Engineer: The target is a STAS domain-containing protein from Streptomyces.

Target sequence: MLLSHLFDGGVLIVRLHEGLDVGTRGAAVWEFEALLGSYRPRTVVMELPPAAGAAVVSTVLRAERLCRAAGASLALVARHLSEAQGALRSHGLEVHATASQAIQSVESARSDADRDAAAA

Starting minibinder: MPRRWTDSSSPERLERLLERALRAFAAMSPEEQEAVLDANPNARAAWERVQALGLEAFIREVVNGTPEENEFGFSLMDAMNDVRDRR

Predicted starting complex, target first:
């Protein structure tokens, strides 16, 4: 099992499975790209597995590039400390403790951008 | 009413993903193909297996195989992702 997903109200929630490793990340990235094409979400919330390592970090970075190309916002959720969180933050990605916080952060940023565009 | 999570592990979804990846690879220029095959030794071996079995038989072997056979077949996808990251 590579990942699980839920789509509701323009938000695609993706859960990366604990078994995600170097051997499975290739298919996971291709599946995520397919989900973006199918749902065309406004916002993606990606939940990291508890013991996230290097394969998870590379998967998330690839996913972020795909989201940016598709015009979707990406928000990350991790409930546990892991080396993946530090690595992702060093790449400028914010990691939230809950999906609600992640969604609020993305929605606030999007709302601010819309106001700035309208003022111009 | 409980929300329903959708898992990506169905054989049919994996077959379509792998076919899409293999056809995308086959459509690359020889220079691009070589960059992909050089990124991962398992990717080169996987492509050689495709040539020996044909695309359809390779996909069935991978998707319905052992975890090791699955991961072997996914290596070309990973190699293509890696080459895309370099651009």

All structures and binding effects here are computed predictions, with no experimental measurement behind them.

The first candidate is D78N. In the binder's fifth helix, Asp78 lies against the target's Arg25 and Gly26 and forms salt bridges with Arg25 and Arg62. What happens when the acid becomes an amide?

Analyst: Predicted binding is much weaker, and no reliable bound arrangement emerges. Asparagine is nearly the same size but neutral, which suggests that the two arginines need a negative partner. Asp78 stays.

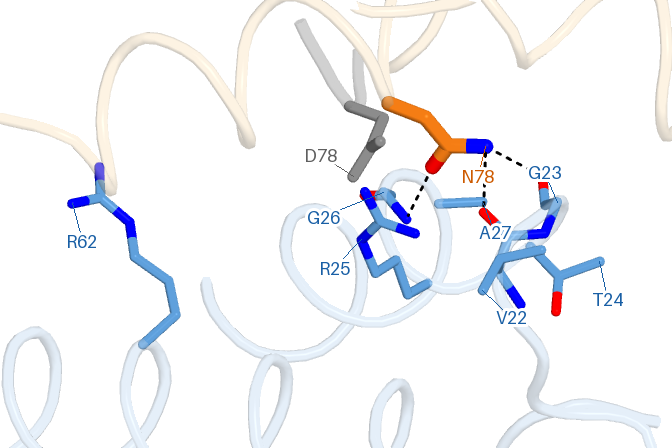
D78N is shown with the old side chain in gray, the new one in orange, and target residues, including Arg25, Gly26 and Arg62, in blue. In every panel, a dashed line is a polar contact in that particular model; only those that persist from model to model count as bonds in the text.

Engineer: The binder's loop residue Thr6 touches the target's His5, and their backbones share a hydrogen bond. What does T6G do?

Analyst: It is predicted to impair binding severely, leaving the complex uncertain, so it is dropped. Glycine can still make backbone hydrogen bonds, but it has no side chain to meet His5 and probably makes the loop too flexible.

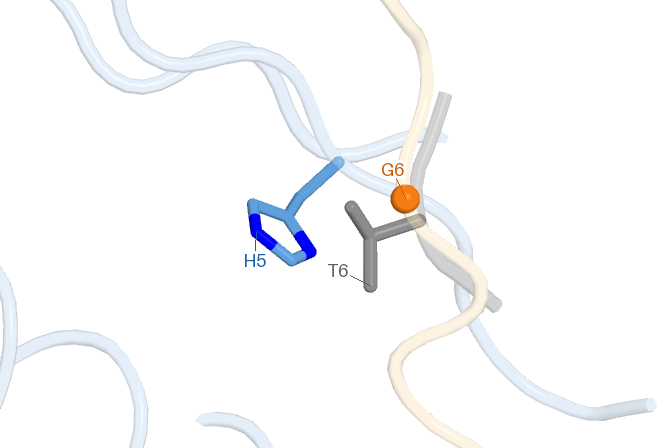
T6G is shown beside the target's His5.

Engineer: Asn81, in the binder's fifth helix, hydrogen-bonds to the target's Trp30 and the backbone of Gly26, and contacts Val29 and Arg62. How does N81Y fare?

Analyst: The incumbent holds, as predicted binding falls sharply. The candidate cannot be placed on the target with confidence. A tyrosine ring is likely too bulky here and unable to reproduce the small amide's hydrogen bonds.

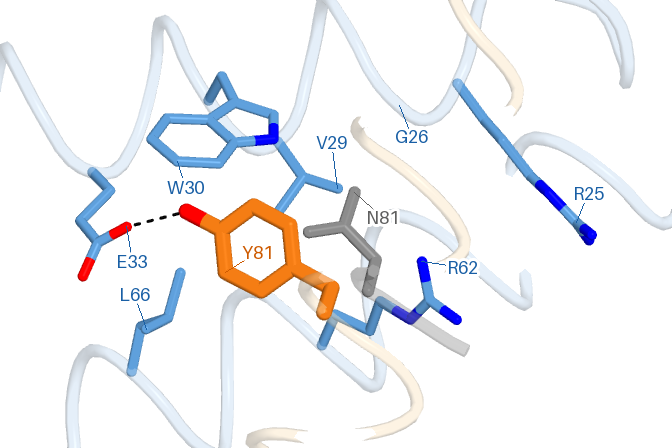
N81Y appears among target residues including Gly26, Val29, Trp30 and Arg62.

Engineer: D78E returns to the binder's aspartate that pairs with the target's Arg25 and Arg62. What does a longer acid do?

Analyst: This mutation is predicted to improve binding, and the candidate becomes the incumbent. Glu78 keeps both salt bridges and still rests against Arg25, though no longer against Gly26. The extra methylene may let the charge meet the arginines at a better angle, but no new contact accounts for the gain.

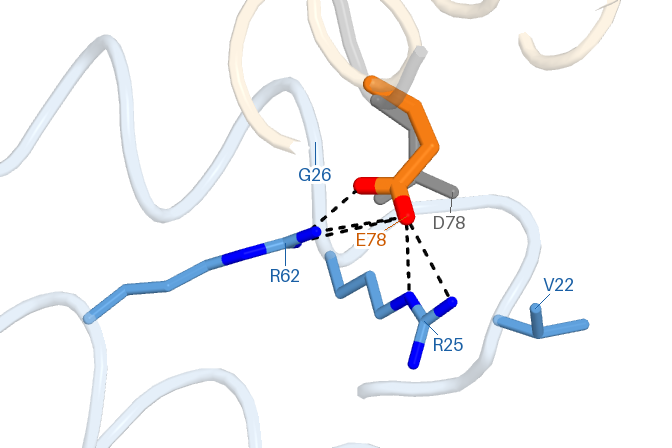
D78E is shown with the target's Arg25, Gly26 and Arg62.

Engineer: Further along that helix, the binder's Arg84 makes a salt bridge with the target's Glu33. What about R84L?

Analyst: Predicted binding is far weaker, with no dependable model of the complex, so Arg84 remains. Leucine cannot pair with Glu33, and losing that attraction is the likely cause.

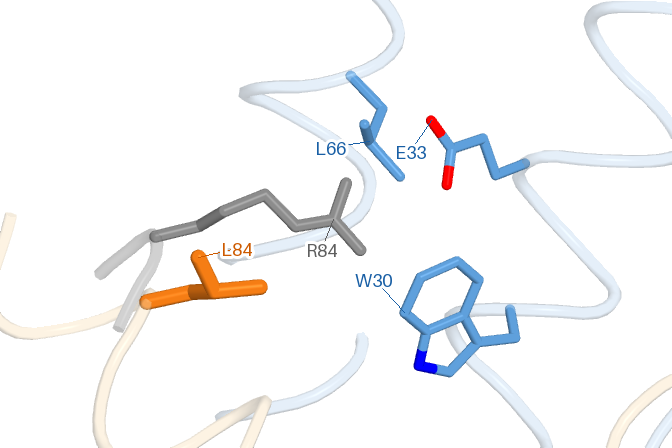
R84L is shown near the target's Trp30, Glu33 and Leu66.

Engineer: T6I replaces the binder's loop threonine, which sits against the target's His5 and bonds to its backbone. How does isoleucine compare?

Analyst: Predicted binding is stronger, and T6I joins D78E in the incumbent. Ile6 keeps both interactions with His5. Elsewhere, the binder's Glu78 now touches the target's Gly26, and the binder's Arg84 reaches the target's Trp30. Threonine and isoleucine both branch at the beta carbon, which may steady an extended backbone as glycine cannot, and isoleucine offers His5 more nonpolar surface.

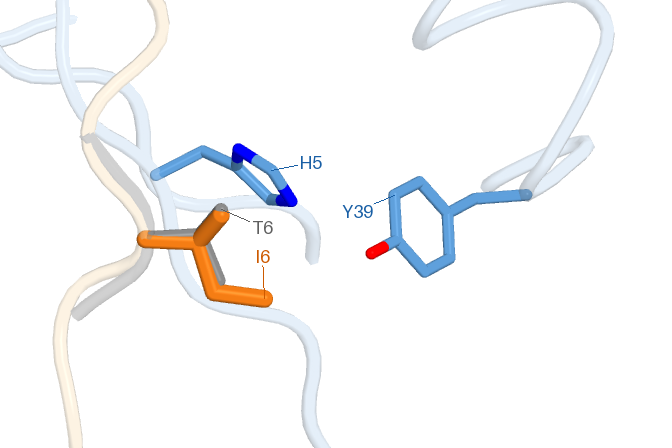
T6I appears with the target's His5 and Tyr39.

Engineer: In the binder's first helix, Ala21 rests against the target's Trp30. What follows from A21G?

Analyst: A large loss of predicted binding follows, and Ala21 is retained. With the bound structure uncertain, two explanations remain plausible: glycine removes the methyl group that meets the tryptophan, and it tends to destabilize helices.

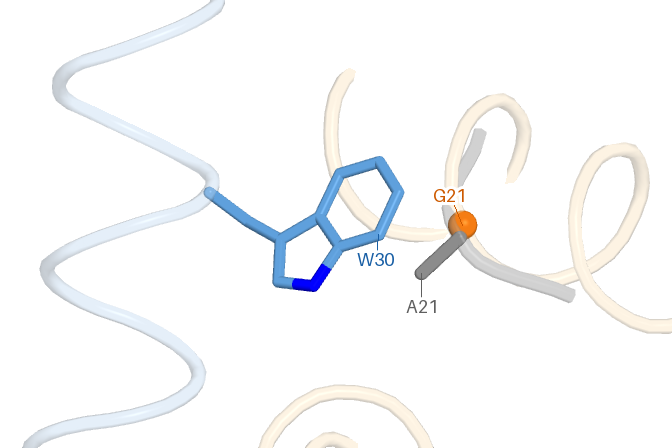
A21G is shown next to the target's Trp30.

Engineer: The neighboring binder residue, Arg20, hydrogen-bonds to the backbone of the target's Trp30 and touches Ala34. What does R20V give?

Analyst: It is predicted to impair binding and is set aside. Val20 only grazes Trp30. The binder's Ser8 gains a hydrogen bond to the target's His5, and Ser9 meets the target's Leu2, but the binder's Leu17 and Ala24 lose touch with the target's Ala27 and Trp30, respectively. Valine's side chain cannot donate arginine's hydrogen bond, which probably loosens the first helix's hold.

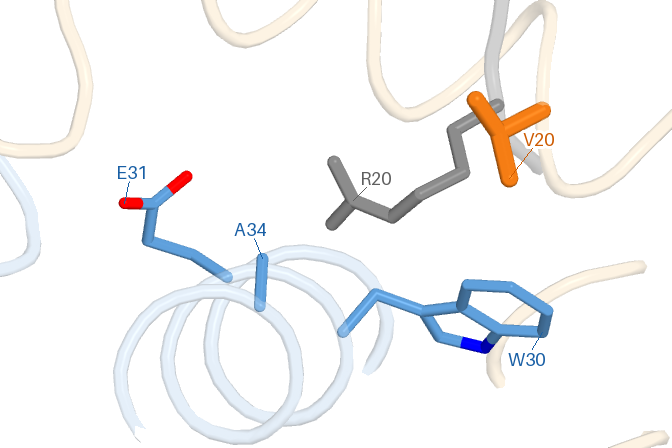
R20V is shown with the target's Trp30, Glu31 and Ala34.

Engineer: The binder's Glu78 now lies along the target's Arg25 and Gly26 while bridging to Arg25 and Arg62. What happens with E78Y?

Analyst: Predicted binding is much weaker, and the binder has no trustworthy placement. Glu78 stays. Tyrosine's bulk may contribute, but the similar result with asparagine points to the missing negative charge.

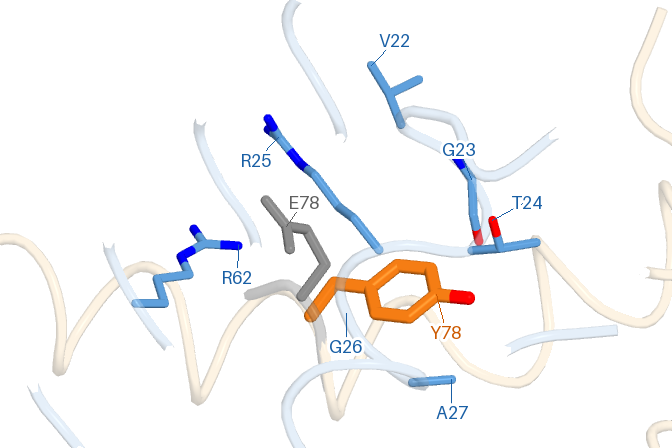
E78Y is overlaid on the earlier design's pose, near target residues including Arg25, Gly26 and Arg62.

Engineer: Met77, in the binder's fifth helix, contacts the target's Gly26, Ala27 and Trp30, and its backbone hydrogen-bonds to that tryptophan. How about M77W?

Analyst: The mutation is predicted to impair binding greatly and is discarded. No convincing complex emerges. A flexible methionine can presumably fit close against the target helix where a rigid indole ring has no room.

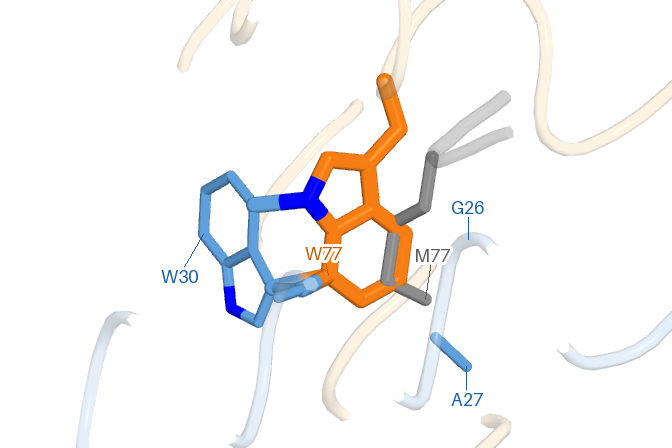
M77W appears beside the target's Gly26, Ala27 and Trp30.

Engineer: Earlier in the same helix, the binder's Glu71 touches the target's Gly23 and sits near Asp21, another acid. What does E71K do?

Analyst: It strengthens predicted binding and is carried forward with D78E and T6I. Lys71 forms a salt bridge with Asp21, keeps Gly23 and also reaches the target's Thr24, while the binder's Asn70 gains contact with the target's Met1. Turning repulsion into attraction is the most likely explanation.

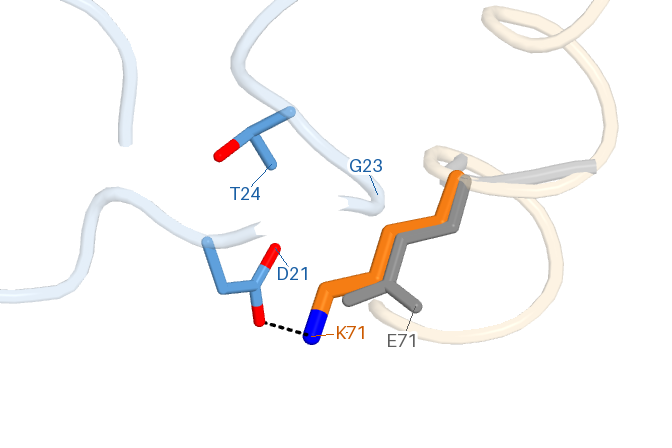
E71K is shown with the target's Asp21, Gly23 and Thr24.

Engineer: Leu55, in the binder's fourth helix, has no consistent contact with the target. Does L55S matter?

Analyst: Predicted binding is essentially unchanged, so the incumbent keeps Leu55. Serine does not engage the target either, presumably because this position lies away from the interface.

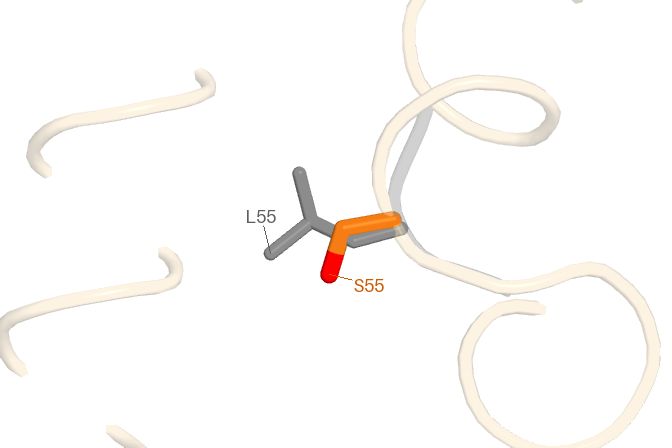
L55S is shown with no target residue close enough to be drawn.

Engineer: Leu17, in the binder's first helix, nestles against the target's Ala27, Trp30 and Glu31. What is the effect of L17M?

Analyst: Binding is predicted to be weaker, and leucine stays. Met17 still meets Ala27 and Trp30 but loses Glu31, and the backbone of the binder's Met77 no longer hydrogen-bonds to Trp30. Leucine's branched shape may seat the tryptophan better between the two helices.

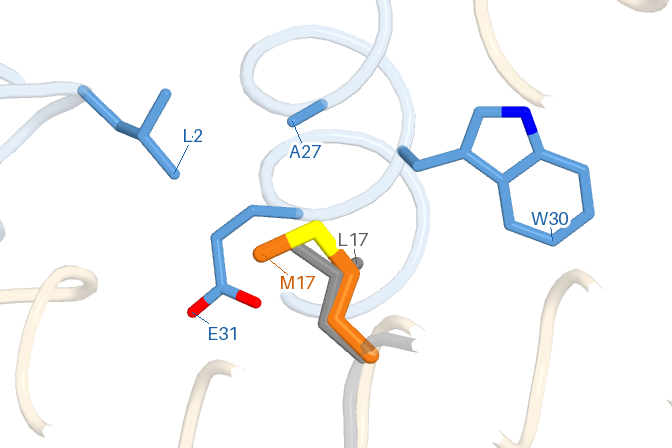
L17M appears with the target's Leu2, Ala27, Trp30 and Glu31.

Engineer: M80L makes the opposite swap in the fifth helix, where the binder's Met80 leans on the target's Trp30. How does it turn out?

Analyst: It is predicted to impair binding, so Met80 remains. Leu80 still touches Trp30, while the binder's Asn70 loses the target's Met1. These contacts do not clearly explain the result, though a branched side chain might shift the helix a little.

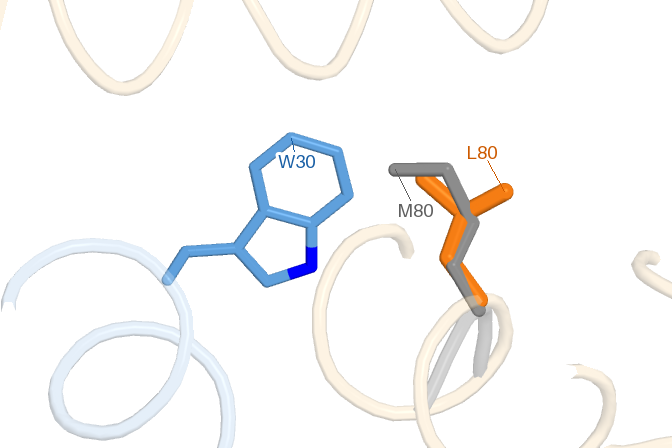
M80L is shown beside the target's Trp30.

Engineer: Phe74, also in the binder's fifth helix, spans the target's Met1, Thr24 and Ala27. What about F74L?

Analyst: Predicted binding drops steeply, and the incumbent stands. Leu74 retains only Ala27. Leucine is still hydrophobic, but it seems to lack the reach and broad face needed to cover Met1 and Thr24 as well.

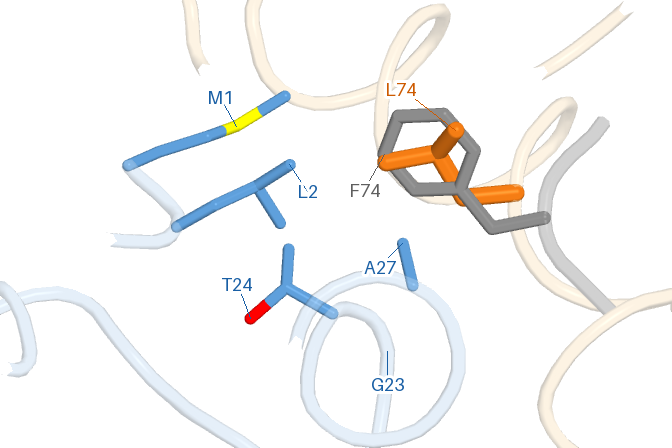
F74L is shown among target residues including Met1, Thr24 and Ala27.

Engineer: R20F revisits the binder's arginine that bonds to the backbone of the target's Trp30 and contacts Ala34. How does an aromatic ring do there?

Analyst: Predicted binding is weaker, so Arg20 is kept. Phe20 lies against both Trp30 and Ala34, yet the hydrogen bond is gone. Together with valine, this suggests that nonpolar contact does not make up for that bond.

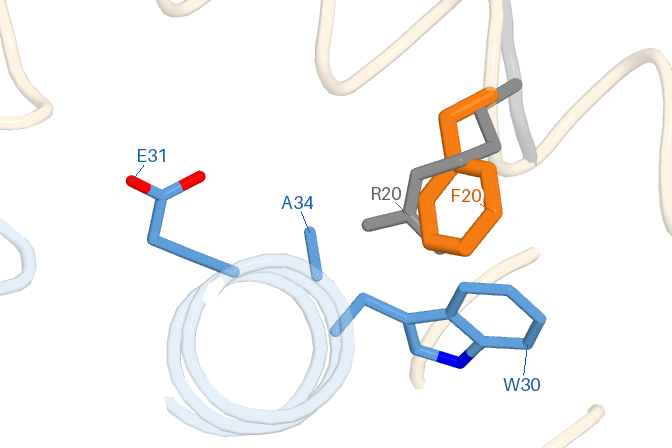
R20F appears near the target's Trp30, Glu31 and Ala34.

Engineer: Asp82, in the binder's fifth helix, forms a salt bridge with the target's Arg62. What does D82Y change?

Analyst: Predicted binding stays about level, and the mutation is not adopted. Tyr82 only brushes Arg62, and the binder's Glu78 loses contact with the target's Gly26. This salt bridge may be dispensable because the binder's Glu78 and Asp85 also pair with Arg62.

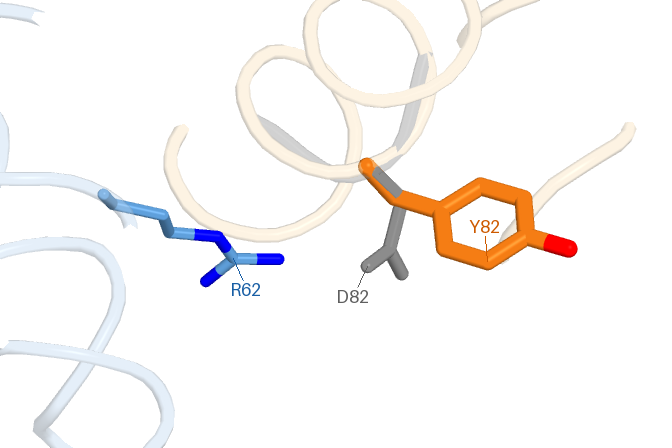
D82Y is shown next to the target's Arg62.

Engineer: F74H puts a different ring where the binder's Phe74 meets the target's Met1, Thr24 and Ala27. What is the result?

Analyst: It is predicted to impair binding heavily, and Phe74 stays. His74 keeps only Ala27. The binder's Asp7 and Ser9 pick up the target's Met1, and Met77 reaches the target's Gly26, but the binder's Leu17, Asn70 and Lys71 lose the target's Ala27, Met1 and Thr24, respectively. With leucine also falling short, the site appears to favor a ring that is both large and nonpolar.

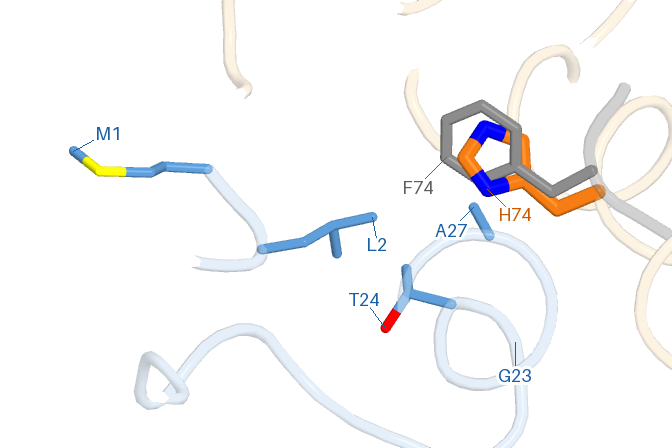
F74H is shown with target residues including Met1, Thr24 and Ala27.

Engineer: Which design is best overall?

Analyst: It is the incumbent carrying T6I, E71K and D78E. Its predicted binding is far stronger than that of the starting design, and its interface is modelled with confidence.

Final sequence: MPRRWIDSSSPERLERLLERALRAFAAMSPEEQEAVLDANPNARAAWERVQALGLEAFIREVVNGTPEENKFGFSLMEAMNDVRDRR

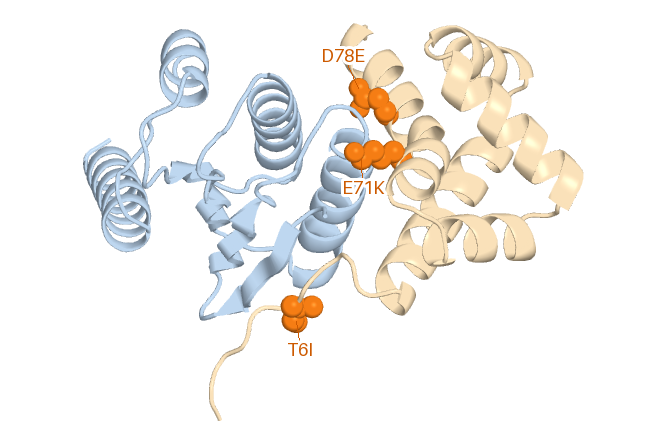
The final complex shows the target in pale blue and the binder in pale orange, with the side chains changed by T6I, E71K and D78E as orange spheres.

Engineer: What does this target want from a binder?

Analyst: The predictions favor a close fit around the target's Trp30, supplied by the binder's Leu17, Ala21, Met77 and Met80, with hydrogen bonds from Arg20 and Asn81. Nearby, they favor phenylalanine at binder position 74 to cover the target's Met1, Thr24 and Ala27. In the binder's loop, isoleucine at position 6 is preferred for pairing with the target strand at His5.

They also favor complementary charges: lysine at binder position 71 for the target's Asp21, arginine at 84 for its Glu33, and an acid at 78, preferably glutamate, for its Arg25 and Arg62. Binder positions 55 and 82 tolerate the one substitution tried at each.

In the binder, the predictions argue against glycine at 6 or 21, bulky rings at 77 or 81, neutral residues at 78 or 84, nonpolar ones at 20, and smaller side chains at 74. Even exchanging leucine and methionine at 17 or 80 weakens predicted binding, so shape appears to matter around the target's Trp30 along with hydrophobicity.